# A helical minibinder against a DUF2185 domain

A proline sits where a strand gives way to a short helix on the surface of a DUF2185 domain-containing protein from Sphingosinicellaceae. Around it lie aromatic rings, small nonpolar side chains, a histidine and an acidic loop. This site is the target of a 74-residue helical minibinder. All structures here are models, and each statement about binding is a prediction drawn from the modeled interface rather than a measurement.

Target sequence: MTVDVGDFCLVDQCILTDGVKVGFLYREPPEPGEPHGDSGWSIRGEAGDATDAEIDARAIAYVPLAAVLAVDDSWRHLVDSSPGSAFARSPRTWKFEAVDPDAE

Starting binder: SERERLREELREQLLAIAERPPDADAFIEGREVLAEYLRELSPEEIREVIEELSPDVNPAYAAAFLAILEARSQ

In silico complex, binder last:
Amino acid sequence: MTVDVGDFCLVDQCILTDGVKVGFLYREPPEPGEPHGDSGWSIRGEAGDATDAEIDARAIAYVPLAAVLAVDDSWRHLVDSSPGSAFARSPRTWKFEAVDPDAE
Amino acid sequence: SERERLREELREQLLAIAERPPDADAFIEGREVLAEYLRELSPEEIREVIEELSPDVNPAYAAAFLAILEARSQ
Repeated sequence: MTVDVGDFCLVDQCILTDGVKVGFLYREPPEPGEPHGDSGWSIRGEAGDATDAEIDARAIAYVPLAAVLAVDDSWRHLVDSSPGSAFARSPRTWKFEAVDPDAE
Repeated sequence: SERERLREELREQLLAIAERPPDADAFIEGREVLAEYLRELSPEEIREVIEELSPDVNPAYAAAFLAILEARSQ
């Protein structure tokens, strides 16, 4: 099913404001009845040199998917992936690889 | 003219929103502004306003406003 890019997602704000690239993203079932539309996507920035504490402190924004795609469209080919999908960018190849969202 | 005034008002409101850091409140306000002006202006007129302001704002805002406009004009 084609996702409406006007639907909202959770995203690390630094992707929108600081040039951080998408590094990890996963999709949960969209919540029905959300007044703004919910895509189910959660989109996290690449870690770079950030510590775990700095990553944990990253602010989360709730914005339309189109906003994220406008600043980093490298994940656009993944946007229609079904709920339950997760992808991580390989630091070696810089390409996204499917990952197990339930990995401990 | 009335239409020119509405276009200028829309532009000013969208620019004021786009000066803020991207967050949910900003995009929700943008959606509400777009819905308001769709009662007075055509989708094509609103698209033109968004495209005119696009070089002056974070691309996240311009792209989101266009996506919201398309969804609401369906």

The binder approaches with a loop and its second and fourth helices. In the loop, P22 rests against target L16 and T17 and hydrogen bonds through its backbone to target Q13. On helix 2, A24 forms a backbone-to-backbone hydrogen bond with target Y62, F27 lies against target F8, V63, P64 and A67, and I28 and R31 meet target H36. On helix 4, A60, A63, A64 and A67 face target A67, A66, P64 and V5, respectively.

Each mutant is compared with the working design, the best sequence up to that point.

## D23→G/I68→L/A71→R

These substitutions are predicted to stabilize the complex greatly. Binder A71, on helix 4, only grazes target D4, whereas the long, positively charged arginine forms salt bridges with target D4 and D7. Binder L68 settles against target P64, which isoleucine scarcely reached, and loop position 23 stays at the margin. Binder F27 loses target A67, and binder R31 loses its hydrogen bond to the backbone of target G6.

Charge pairing is a plausible source of the gain, but the credit cannot be divided among simultaneous changes. All three enter the working design.

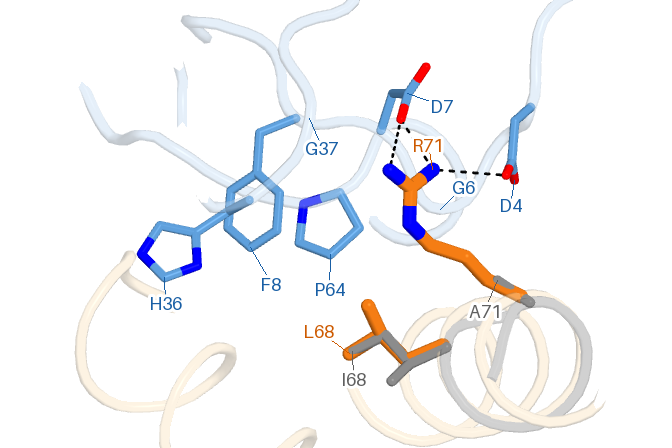
Binder A71→R and I68→L, with old side chains in gray, new ones in orange, and target residues including D4, D7 and P64 in blue. These views use one predicted model apiece and draw its polar contacts as dashes; the description keeps to bonds found in a majority of the models.

## F27→N/I28→V/A60→G

Computed binding goes down sharply, and the model finds no reliable placement for the binder. In the working design, F27 covers target F8, V63 and P64, I28 meets target H36, and A60 meets target A67. Each replacement is smaller, and asparagine is also polar. The combined loss of nonpolar surface may be the cause, and the mutant is set aside.

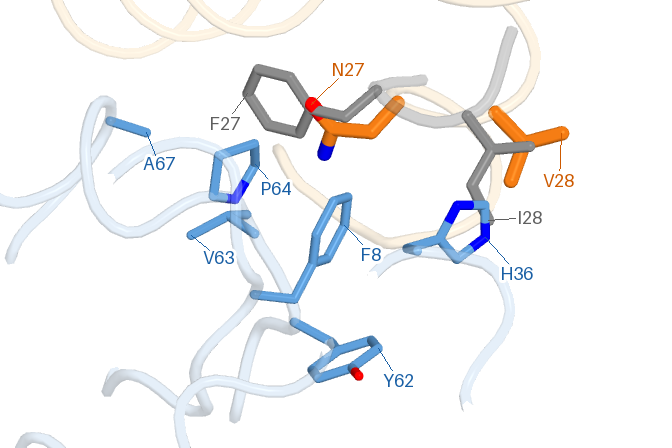
Binder F27→N and I28→V near target F8, H36, V63 and P64.

## P22→K/F27→N/A67→S

This mutant is predicted to destabilize the complex severely, again leaving no trustworthy arrangement, and it is dropped. Polar groups replace the binder side chains that lay against target L16 and T17, the patch around target F8, and target V5. F27→N is shared with the previous mutant and is a natural suspect, since an amide is costly to bury without hydrogen-bond partners. Neither mutant tests it alone, however.

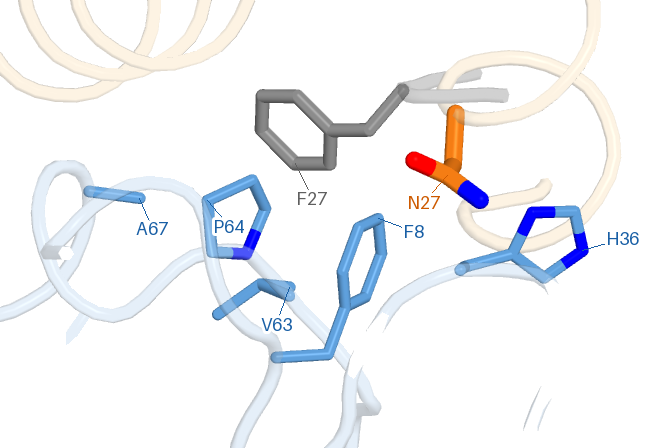
Binder F27→N, laid onto the working design's pose, beside target F8, V63, P64 and A67.

## R31→E

Computed binding goes up. Binder R31, on helix 2, lay against target H36 and hydrogen bonded to its side chain and backbone, while glutamate hardly reaches it. Binder R71 adjusts, trading its salt bridge with target D4 for close packing on that residue and adding a hydrogen bond to the backbone of target G6.

An acid might seem a poor match for a site bordered by aspartates. One interpretation is that two binder arginines were competing around target H36, and that reversing one charge lets R71 settle. E31 is carried forward.

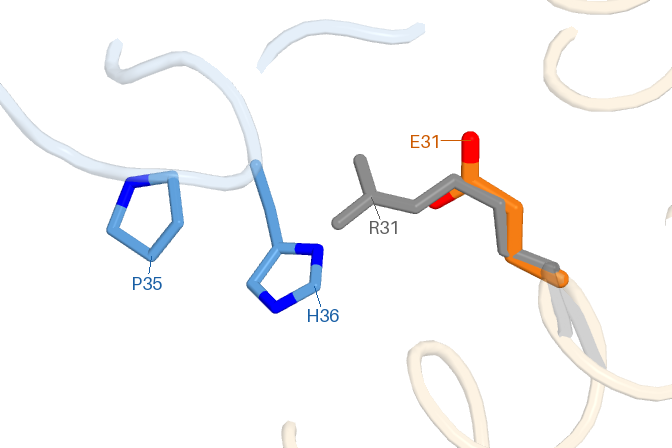
Binder R31→E beside target P35 and H36.

## L6→A

Computed binding is essentially unchanged. Binder position 6 lies on helix 1 and makes no persistent target contact as either leucine or alanine, which probably explains the indifference. The working design keeps L6.

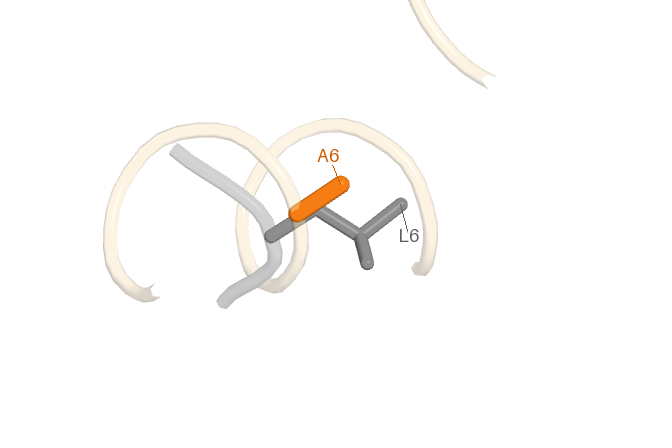
Binder L6→A, with no target residue near enough to be drawn.

## P21→K/A24→W/A64→F

A large destabilization of the complex is predicted. Binder W24 keeps the backbone bond to target Y62 and extends its packing to target F8 and H36. Binder F64 meets target P64, as alanine did, and position 21 still only brushes target Q13. Binder P59 and R71 pick up target A70 and G6, but binder P22, A67 and L68 lose target T17, V5 and P64.

The added rings may prop the surfaces apart, so that new contacts come at the expense of existing ones. The mutant is not kept.

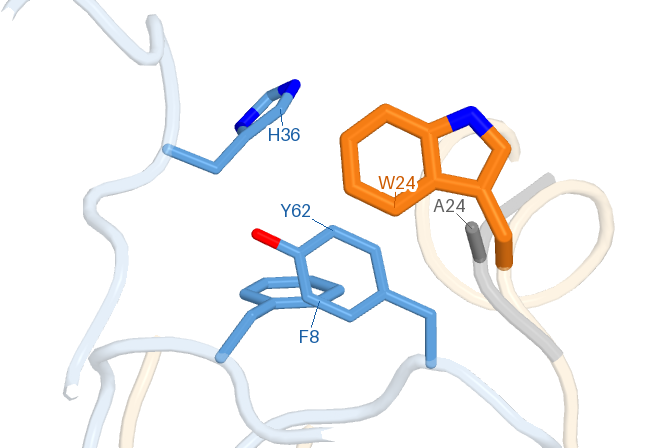
Binder A24→W among target F8, H36 and Y62.

## P22→D

On its own, this substitution is predicted to destabilize the complex. Aspartate gives up the proline's packing on target L16 and T17 and its backbone hydrogen bond to target Q13. Binder A24 also disengages from target Y62, and binder A67 from target V5. New packing by binder I28 on target F8 and Y62, and by L68 on target F8, evidently does not compensate.

Proline offers a nonpolar ring and a restricted backbone, so it probably both covers target L16 and holds the loop in register. It stays.

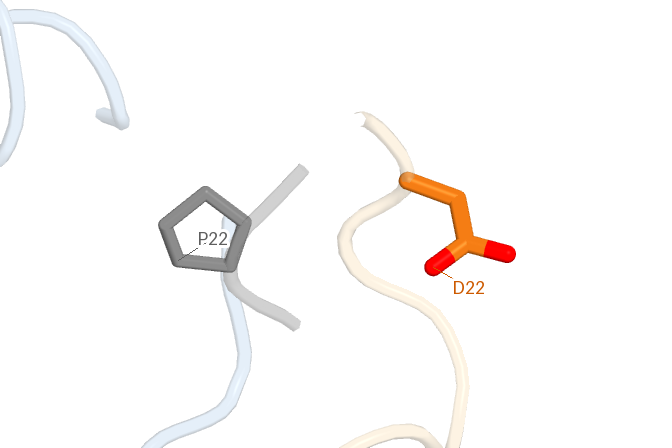
Binder P22→D, with the old binder laid onto the new pose and no target residue close enough to appear.

## P21→H/A24→I/A60→M

Computed binding holds about level. Binder M60 keeps target A67 and also reaches target L16, while H21 remains peripheral, near target T17. Binder I24 loses the alanine's hold on target Y62, but neighboring G23 takes over the backbone hydrogen bond, and binder I28 gains target F8 and Y62. Gains and losses may simply cancel, and the working design is unchanged.

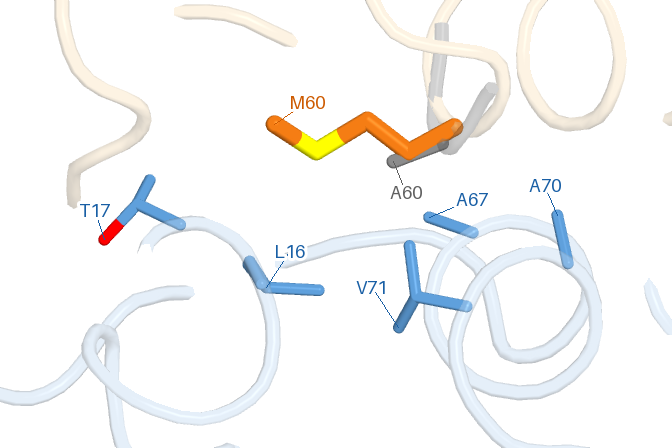
Binder A60→M near target L16, T17, A67, A70 and V71.

## F27→L

The complex is predicted to be about as stable as before. Leucine still lies against target F8 and P64, although it loses target V63, and binder P22 slips off target T17. This suggests that binder position 27 needs a sizable hydrophobic group more than an aromatic ring as such. With no gain from the exchange, F27 remains.

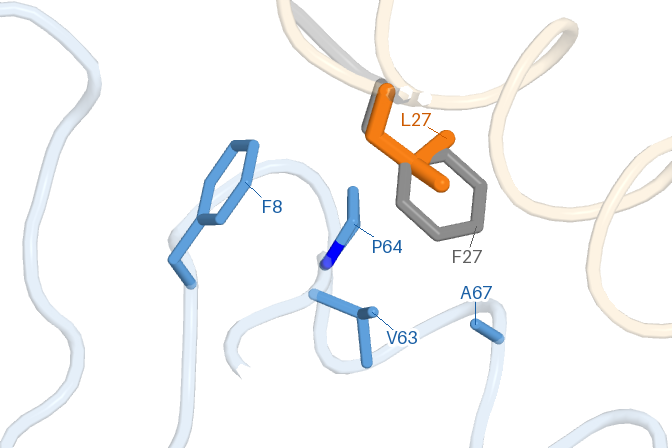
Binder F27→L against target F8, V63, P64 and A67.

## A63→L/A64→L/L68→A

Computed binding goes down steeply, with no dependable model of the complex. Binder A63 and A64 sat directly against target A66 and P64, where leucines may have too little room. Shortening binder L68 also removes a side chain that covered target P64. Crowding, lost packing or both could be responsible, and none of the changes is adopted.

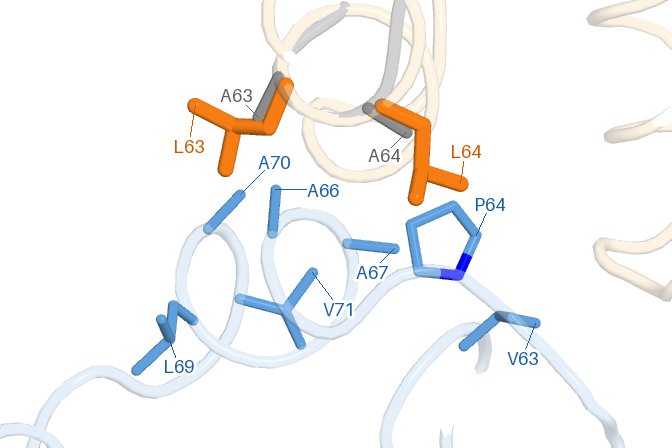
Binder A64→L and A63→L, laid onto the working design's pose, facing target P64, A66, A67 and A70.

## P59→G

This substitution is predicted to destabilize the complex. Binder P59 only skims target A70 and V71, and glycine skims A70 alone. Elsewhere, binder R71 gains packing on target G6 and binder P22 loses target T17. These small shifts do not explain the result well. Proline may instead help by stiffening the start of helix 4, and it is retained.

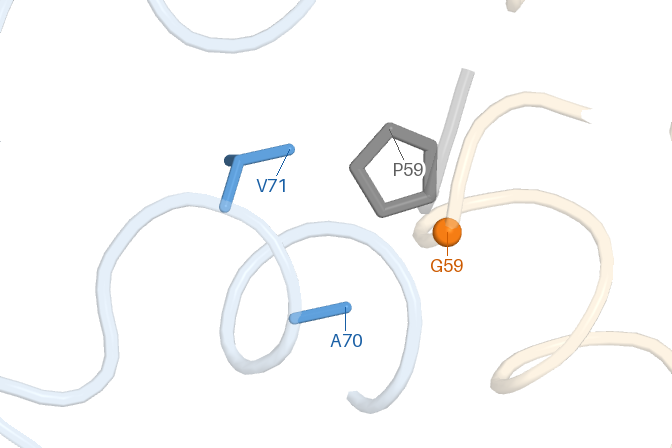
Binder P59→G near target A70 and V71.

## I28→H/A67→V/R71→A

Computed binding goes down. Binder A71 has no lasting contact, so the arginine's interactions with target D4, G6, D7 and H36 disappear. Binder H28 barely meets target H36, and V67 moves from target V5 to G6, P64 and A66. Binder A24, F27 and L68 lose packing on target Y62, F8 and P64, while E31 gains a hydrogen bond to target H36 and P59 meets target A70.

Both polar and nonpolar contacts suffer, so no single substitution can be blamed. The working design stands.

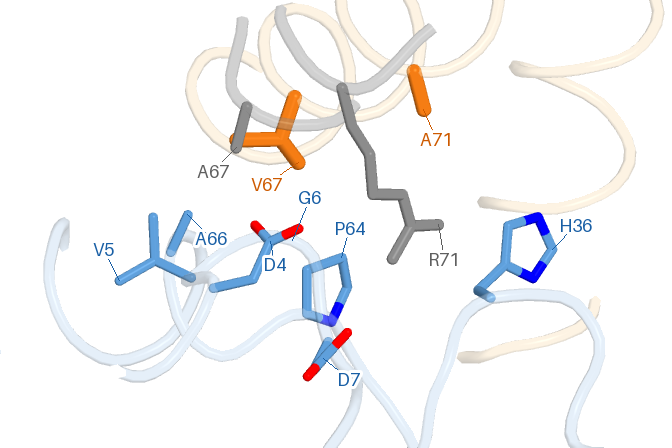
Binder A67→V and R71→A beside target D4, V5, G6, D7, H36 and P64.

## A64→G

Removing this methyl group is predicted to stabilize the complex. Alanine pressed on target P64, whereas glycine only lightly approaches target P64, A66 and A67. Binder F27 regains target A67 and binder R71 packs against target G6, although binder P22 loses target T17.

Glycine usually costs helix stability, but here it may let helix 4 sit closer to the target proline. That reading also fits the poor predictions for mutants containing F64 or L64, though those carried other changes. G64 joins the working design.

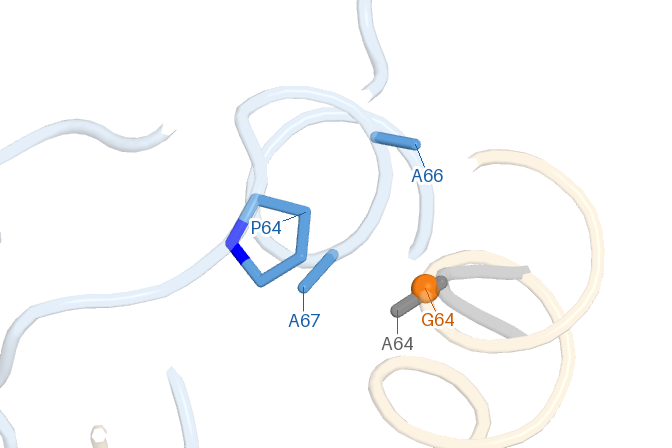
Binder A64→G opposite target P64, A66 and A67.

## R71→A

With this substitution alone, computed binding goes down. Arginine packed on target D4 and G6, hydrogen bonded to the backbones of target G6 and H36, and formed a salt bridge with target D7. Alanine merely grazes D4. Binder A24 also loses its backbone bond to target Y62, while binder E31 bonds to target H36 and L68 reaches target F8.

The result isolates a contribution from R71, probably because its guanidinium group can serve both a carboxylate and backbone carbonyls. The arginine stays.

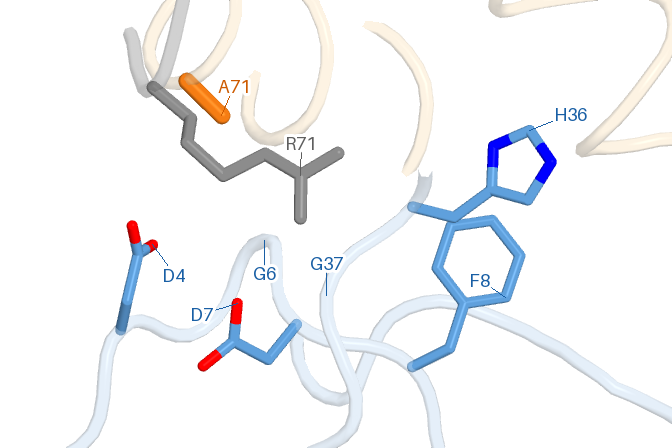
Binder R71→A near target D4, G6, D7 and H36.

## P22→E/A24→L/A67→F

The complex is predicted to be strongly destabilized, and no convincing binding mode emerges. Glutamate replaces the binder proline on target L16, echoing the unfavorable P22→D. Larger side chains also replace the binder alanines against target Y62 and V5. A disturbed loop and steric crowding may combine, and the mutant is discarded.

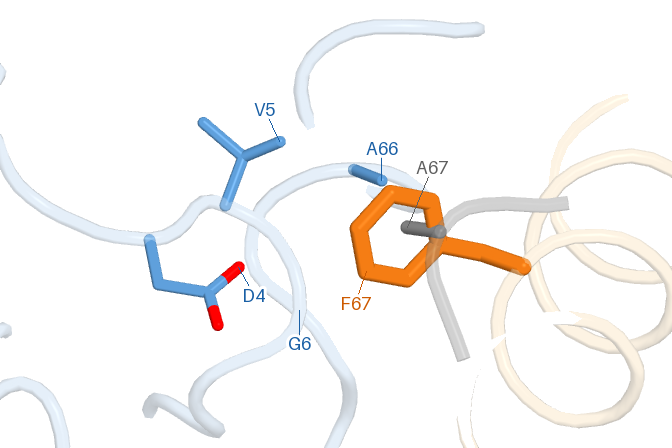
Binder A67→F beside target D4, V5, G6 and A66.

## A67→K

Computed binding goes down markedly, and the binder shifts position. Lysine leaves target V5, lying instead against target L10 and Y62 and forming a salt bridge with target D38. Binder A63, L68 and R71 lose their packing on target A66, P64 and D4.

A long, charged side chain apparently does not fit the alanine's place, and the new ion pair comes with a poorer arrangement overall. The working design keeps A67.

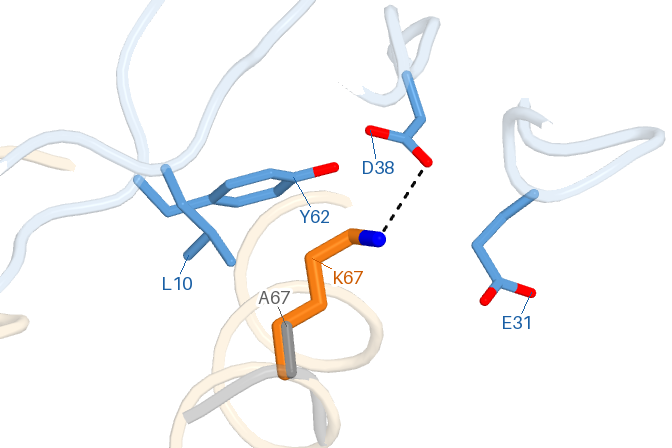
Binder A67→K, with the old binder laid onto the new pose, near target L10, E31, D38 and Y62.

## The resulting design

The best design overall carries D23→G/R31→E/A64→G/I68→L/A71→R. Its computed binding is far above that of the starting binder, and its interface is modeled with confidence.

Final binder: SERERLREELREQLLAIAERPPGADAFIEGEEVLAEYLRELSPEEIREVIEELSPDVNPAYAAGFLALLERRSQ

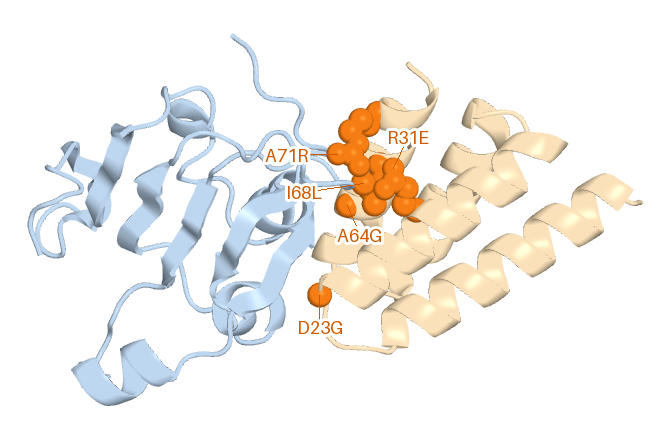
The final complex, with the target in pale blue, the binder in pale orange and the side chains that differ from the start as orange spheres.

## What this target wants

The predictions favor a close nonpolar fit around target P64, flanked by polar anchors. Binder position 27 calls for a sizable hydrophobic side chain, phenylalanine or leucine, over target F8 and P64. In the final model, binder L68 and I28 extend the packing to target P64 and H36, though neither is tested alone.

At the acidic loop, the predictions favor arginine at binder position 71, paired with target D7 and nearby backbone groups, and glutamate over arginine at position 31. On the other flank they favor binder P22 against target L16 and Q13. Binder A24 and N58 add hydrogen bonds to the backbones of target Y62 and L16, and proline is preferred to glycine at binder position 59.

Where helix 4 meets the target, small residues fare best, with glycine at binder position 64 and alanine at 67. Alanine is also the safer choice at 63, while 60 appears to accommodate methionine. The predictions argue against lysine at 67, an acid at 22 and the loss of R71. On evidence from combined substitutions only, they also disfavor asparagine at 27 and bulky side chains at 63, 64 or 67.